A glycine on a helix face marks this site on the DUF3658 domain-containing protein from Burkholderiaceae. Having no side chain, it leaves a shallow hollow, with a valine one turn away and arginines nearby. The binder is a nanobody, numbered sequentially rather than by an antibody scheme. All structures and binding outcomes here are computed, and none has been measured in an assay.

Target: MTSRQEQAVQSLNAAQLQQIDEAIMRNVISNWRKVSRVVGTALVENSEHIKDIPDLFYAQRIGMLAAAGKLEITGDALDIRHTEVRLPTKA

Starting nanobody: QVQLQESGGGLVQAGGSLRLSCAASGNIDSLDFMGWYRQAPGKEREFVAAIFDDEDGLYADSVKGRFTISRDNAKNTVYLQMNSLKPEDTAVYYCASFFNGYWGQGTQVTVSS

In silico complex, binder last:
């Protein structure tokens, strides 16, 4: 992670953090989807107004959302090429 | 290391078309998510289009319906078909591998009115 990326992460406010999480959740579906797909699409959707945030930060958010029960996950969120996520199944 | 080489830029009249190419070479196991940024003089670099390795594409709102991104995985090449070009599309267009941070040197596109 570059110095610019570190500063961008440190400068995130609560509204921007919510926008990152919302972009992630818009891109998770009921079928398994690779973390890299979710991250890439969310990063691009936010690219006009949230700049210099690294892909691995989005992956960290995915891990936190999974821990909060907002999505299911098959492994380590930071293993973005192999780990998959989906919307929780109905209880 | 990955090298990205853009080609296909040039001068075109408004309403015209150009097709940009980006050939990747070197250690290319990282081409999952590739695409294009552009930068006009005095402006920040902006996203144009991106494509996943399964050929699903993403576009900036400003180019939807006019630009088409595609790829040939056998050649490790990404293409940007630019139709209905406007003077506002004038910029240096950079090929990028978004996850790895590799960038090309850019190719100039100039759209005259």

At the start, the binder's Phe33, Phe52 and Phe99 surround target Gly40, while its Phe47 and Leu58 cover target Val44. Binder Asp32 pairs with target Arg81, and Asp54 and Asp56 with target Arg37. Mutations are always in the binder, and each mutant is compared with the parent, the best design so far.

With Phe33Leu/Asp53Lys, the predicted effect is neutral, and the parent stays. In CDR1, leucine keeps touching target Gly40 but no longer reaches Val44. In CDR2, Lys53 brings a positive charge near target Arg81, and the pose shifts.

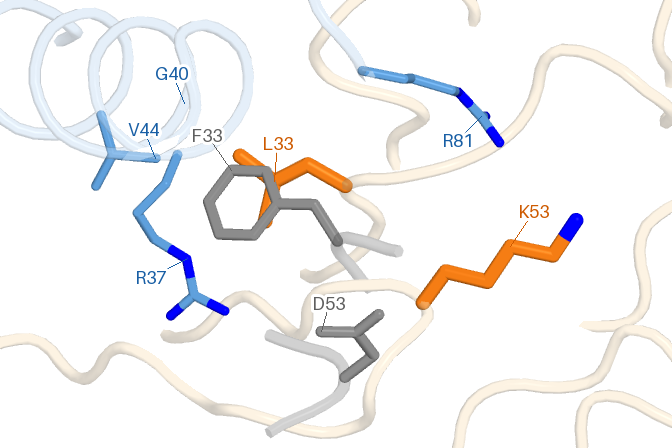
Phe33Leu/Asp53Lys near target Arg37, Gly40, Val44 and Arg81, with old side chains gray, new ones orange and target residues blue. Throughout, dashed lines are the polar contacts of just the one model drawn; the discussion ignores those that don't recur across predictions.

Phe33Leu/Phe52Trp improves the modelled interface and becomes the parent. Leu33 again gives up target Val44, while the larger CDR2 ring keeps target Arg37 and Gly40 and extends to Ser36. A broad indole plausibly suits the flat surface over the glycine.

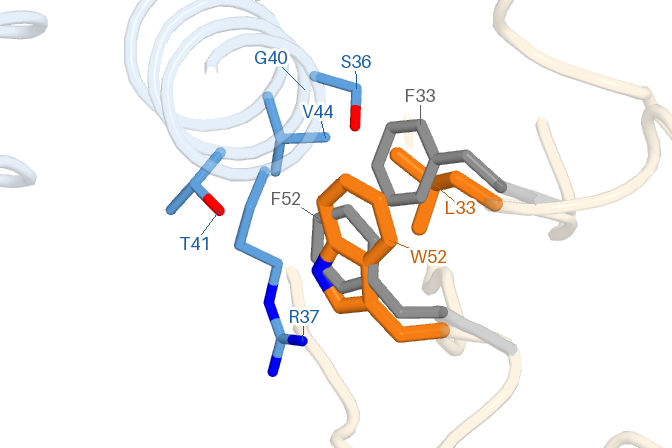
Phe33Leu/Phe52Trp with target Ser36, Arg37, Gly40, Thr41 and Val44.

The predicted effect of Leu58Tyr/Asn100Glu is positive, and both are carried forward. Tyr58 in CDR2 lies on target Thr41 and Val44, as leucine did. In CDR3, Glu100 turns a glancing contact with target Arg81 into a salt bridge. Binder Trp52 also gains a hydrogen bond to target Thr41.

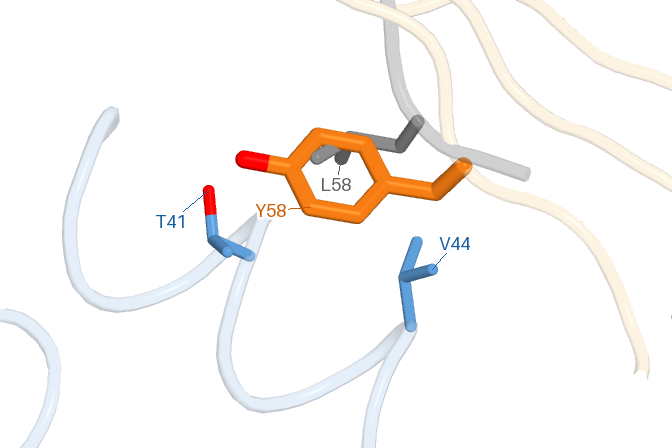
Leu58Tyr against target Thr41 and Val44.

Asp56Tyr has a negative predicted effect and is dropped. The CDR2 aspartate formed a salt bridge with target Arg37, which the tyrosine only grazes.

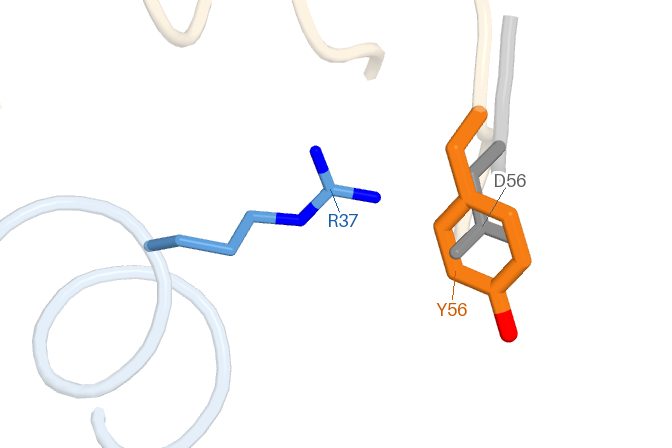
Asp56Tyr beside target Arg37.

Under Trp52Asp/Phe99Leu the modelled interface deteriorates sharply, and the parent stands. No reliable pose emerges. Both lost rings covered target Gly40, and Phe99 in CDR3 also reached target Ser36, Asp55 and Ile80. Removing them probably strips the core, though their shares cannot be separated.

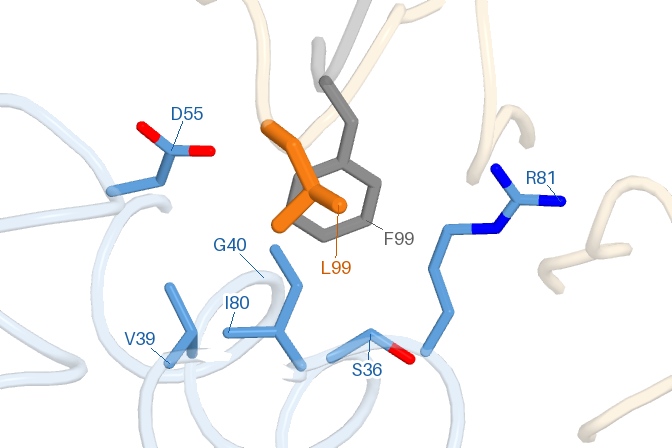
Phe99Leu among target Ser36, Val39, Gly40, Asp55, Ile80 and Arg81.

Asp56Val improves the modelled interface and is kept. Like tyrosine, valine gives up the salt bridge and only brushes target Arg37, so that charge pair is dispensable. The contacts do not explain why the two replacements fare differently.

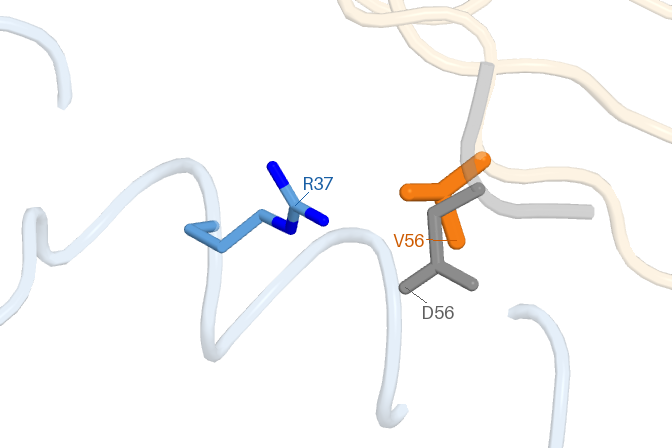
Asp56Val beside target Arg37.

For Leu33Ile/Glu100Arg, the predicted effect is strongly negative, and neither is retained. Isoleucine still touches target Gly40, but Arg100 forfeits the salt bridge to target Arg81 and merely skims Asp55. Binder Phe99 also leaves target Ile80. Reversing a charge beside an arginine is a likely cost, although the isoleucine may contribute.

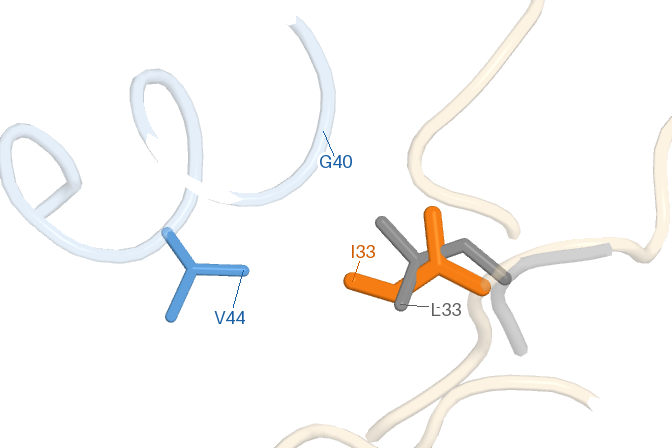
Leu33Ile near target Gly40 and Val44.

Ser30Phe/Asp32Glu/Leu33Ser makes the modelled interface deteriorate badly and is discarded. Phe30 gains a backbone hydrogen bond to target Arg81, but Glu32 bonds to target Ser36 instead of pairing with that arginine. Small, polar Ser33 loses target Gly40, and binder Tyr58 comes off target Val44, suggesting a looser hydrophobic centre.

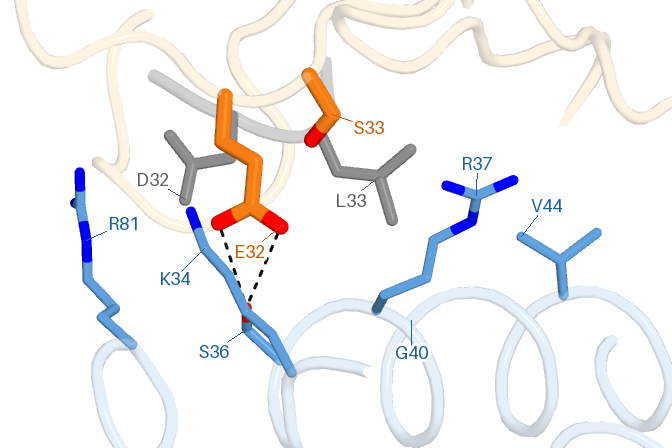
Asp32Glu/Leu33Ser with target Ser36, Arg37, Gly40, Val44 and Arg81.

Asp29Glu/Gly101Arg gives a positive predicted effect and a new parent. Neither old residue holds a steady contact in the preceding parent. Glu29 in CDR1 now rests against target Arg81 and makes a backbone hydrogen bond with it, while Arg101 in CDR3 just reaches target Gln5. Either could supply the gain.

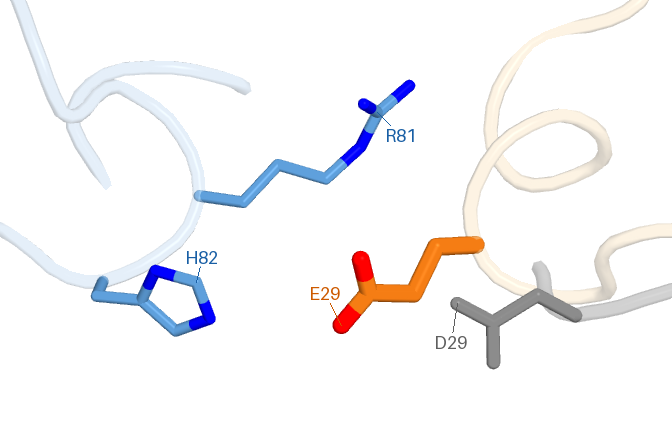
Asp29Glu near target Arg81 and His82, with the old binder laid onto the new pose.

The modelled interface deteriorates severely with Asp54Tyr/Phe98Tyr, so the parent remains. The binder cannot be placed with confidence. Asp54 in CDR2 supplied the remaining salt bridge to target Arg37, and Phe98 in CDR3 sat on target Leu43 and Val44. Losing the charge or adding a hydroxyl to a greasy contact could be responsible.

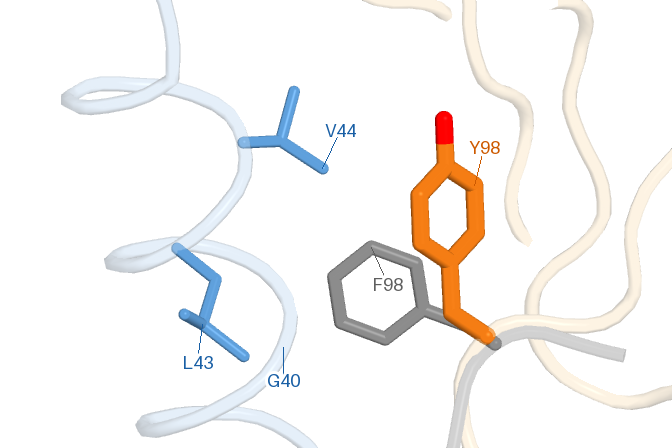
Phe98Tyr by target Gly40, Leu43 and Val44.

Glu29Thr/Asp32Trp has a large negative predicted effect and is set aside. Thr29 loses hold of target Arg81. Trp32 spreads over target Ser36, Ile80 and Arg81 but cannot form the aspartate's salt bridge. Extra surface apparently fails to make up for the missing acids.

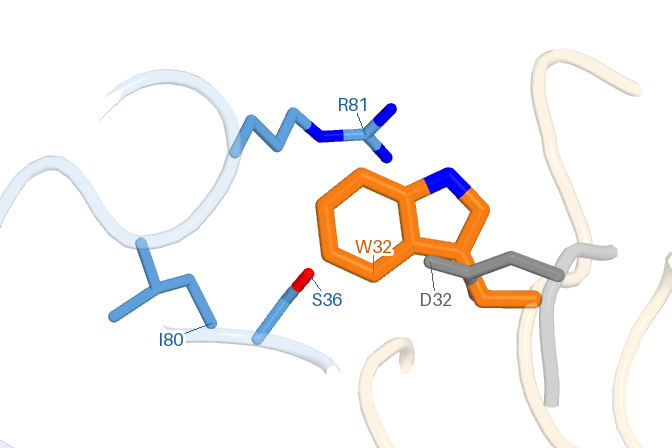
Asp32Trp against target Ser36, Ile80 and Arg81.

With Ser30Leu/Asp32Glu/Gly57Ala the modelled interface improves, and this mutant takes over as parent. Glu32 keeps the salt bridge to target Arg81, Leu30 is as marginal there as serine was, and Ala57 in CDR2 makes no steady contact. The gains lie elsewhere: binder Leu33 and Ala50 meet target Val44, and framework Arg45 makes a backbone hydrogen bond with target Lys51. The binder seems to seat better, but no single mutation can take the credit.

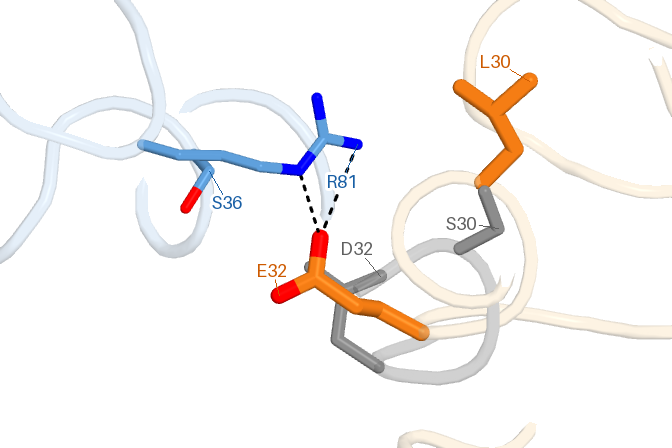
Ser30Leu/Asp32Glu near target Ser36 and Arg81.

The predicted effect is negative for Glu29Asp/Glu100Gly, which is not adopted. Asp29 preserves the contacts with target Arg81. Glu100 has by now exchanged its salt bridge for a backbone hydrogen bond to target Asp55, and glycine keeps that bond. Binder Ala50 slips off target Val44, but the contacts offer no clear explanation.

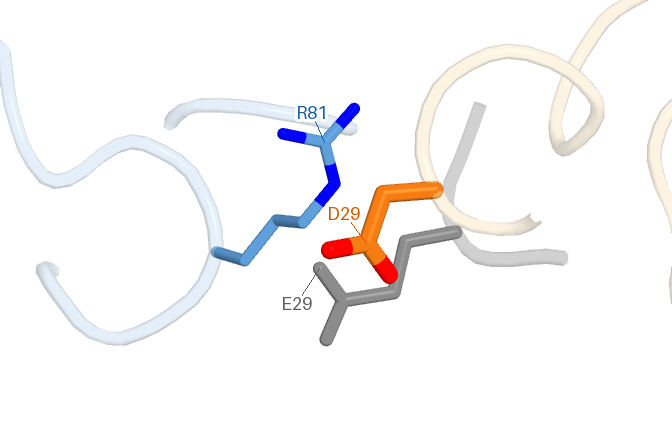
Glu29Asp beside target Arg81.

Glu32Leu causes the modelled interface to deteriorate steeply and is rejected. Leucine still lies against target Arg81, but the salt bridge is gone, and binder Leu33 and Ala50 lose target Val44. This single mutation suggests that the charge at position 32 helps hold the neighbouring packing in place.

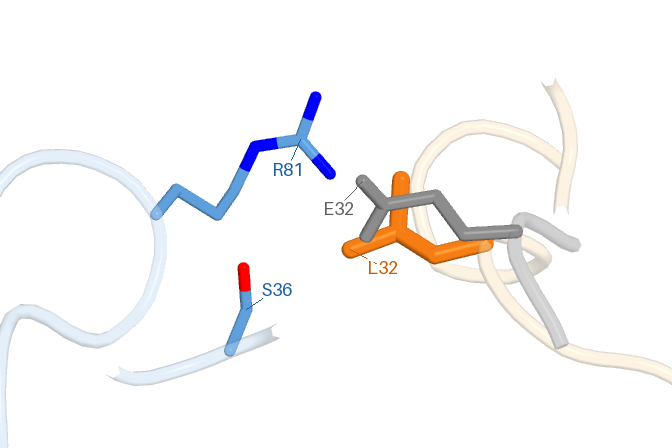
Glu32Leu near target Ser36 and Arg81.

Leu30Gly/Ala50Ser/Asp54Gly is strongly negative in its predicted effect, leaving the parent in place. No dependable pose is found. The mutant removes the acid facing target Arg37, puts a hydroxyl where alanine met target Val44, and adds glycines that may loosen the loops. Any of these could matter.

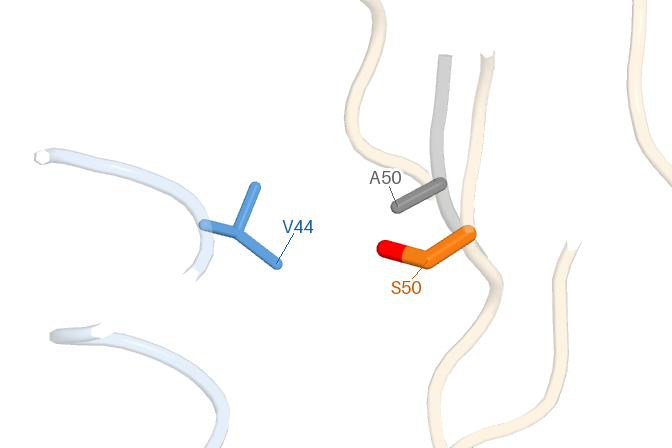
Ala50Ser beside target Val44.

With Glu32Asp/Trp52Phe, a return to the starting residues, the modelled interface deteriorates greatly, and the parent is kept. Asp32 still pairs with target Arg81, and Phe52 still covers target Arg37 and Gly40. Yet binder Leu33 and Ala50 lose target Val44, so the smaller side chains may seat the binder differently.

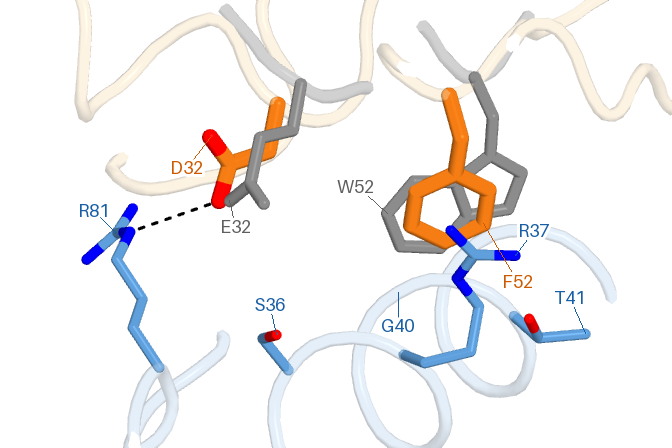
Glu32Asp/Trp52Phe with target Ser36, Arg37, Gly40, Thr41 and Arg81.

Tyr58Leu also restores a starting residue, with a large negative predicted effect, and is dropped. Leucine touches target Thr41 and Val44 just as tyrosine does, but binder Leu33 and Ala50 lose target Val44, and framework Phe47 loses target Ser47. The ring appears to support the packing around it.

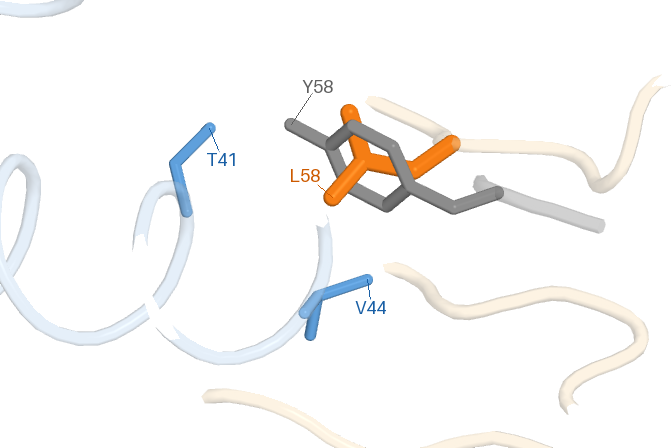
Tyr58Leu against target Thr41 and Val44.

Glu29Trp/Leu33Val makes the modelled interface deteriorate heavily and is not kept. Trp29 leans on target Arg81 without the backbone hydrogen bond, and the shorter Val33 reaches neither target Gly40 nor Val44. Binder Glu32 loses its salt bridge too, so both polar and hydrophobic anchors give way.

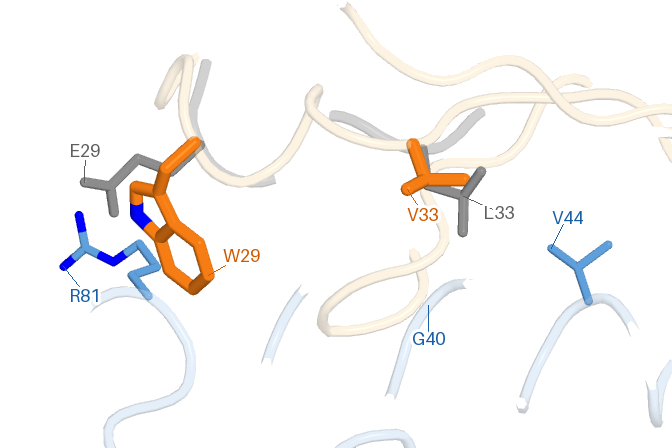
Glu29Trp/Leu33Val near target Gly40, Val44 and Arg81.

The best design overall is the parent established by Ser30Leu/Asp32Glu/Gly57Ala, which also carries Asp29Glu, Phe33Leu, Phe52Trp, Asp56Val, Leu58Tyr, Asn100Glu and Gly101Arg. Its modelled interface is confident and greatly improved over the start.

Final nanobody: QVQLQESGGGLVQAGGSLRLSCAASGNIELLELMGWYRQAPGKEREFVAAIWDDEVAYYADSVKGRFTISRDNAKNTVYLQMNSLKPEDTAVYYCASFFERYWGQGTQVTVSS

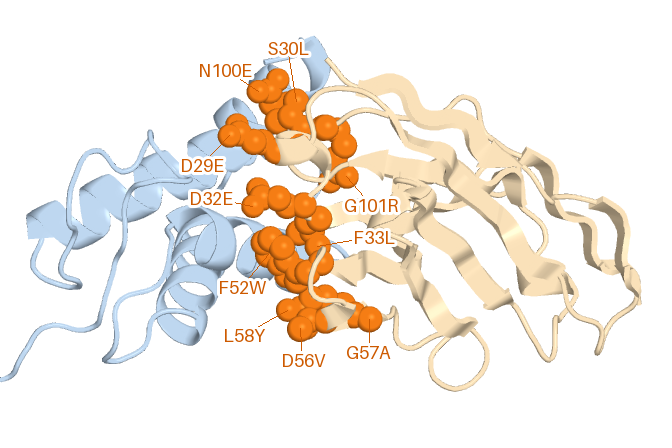
The final complex, with the target pale blue, the binder pale orange and side chains that differ from the start as orange spheres.

The predictions favor a hydrophobic centre flanked by acids. Over target Gly40, they favor large rings at binder positions 52 and 99, with leucine at 33. Around target Val44, the preferred binder has Tyr58, supported by Phe47, Ala50 and Phe98. Target Arg81 calls for an acid at binder position 32, glutamate in the best design, with Glu29 alongside. Target Arg37 is paired with binder Asp54, while position 56 does better with valine than with aspartate or tyrosine.

The clearest things to avoid are removing the charge at 32 and replacing the ring at 58 with leucine. Evidence from combined mutations also argues against shrinking the core rings, placing small or β-branched residues at 33, losing Asp54 or putting arginine at 100.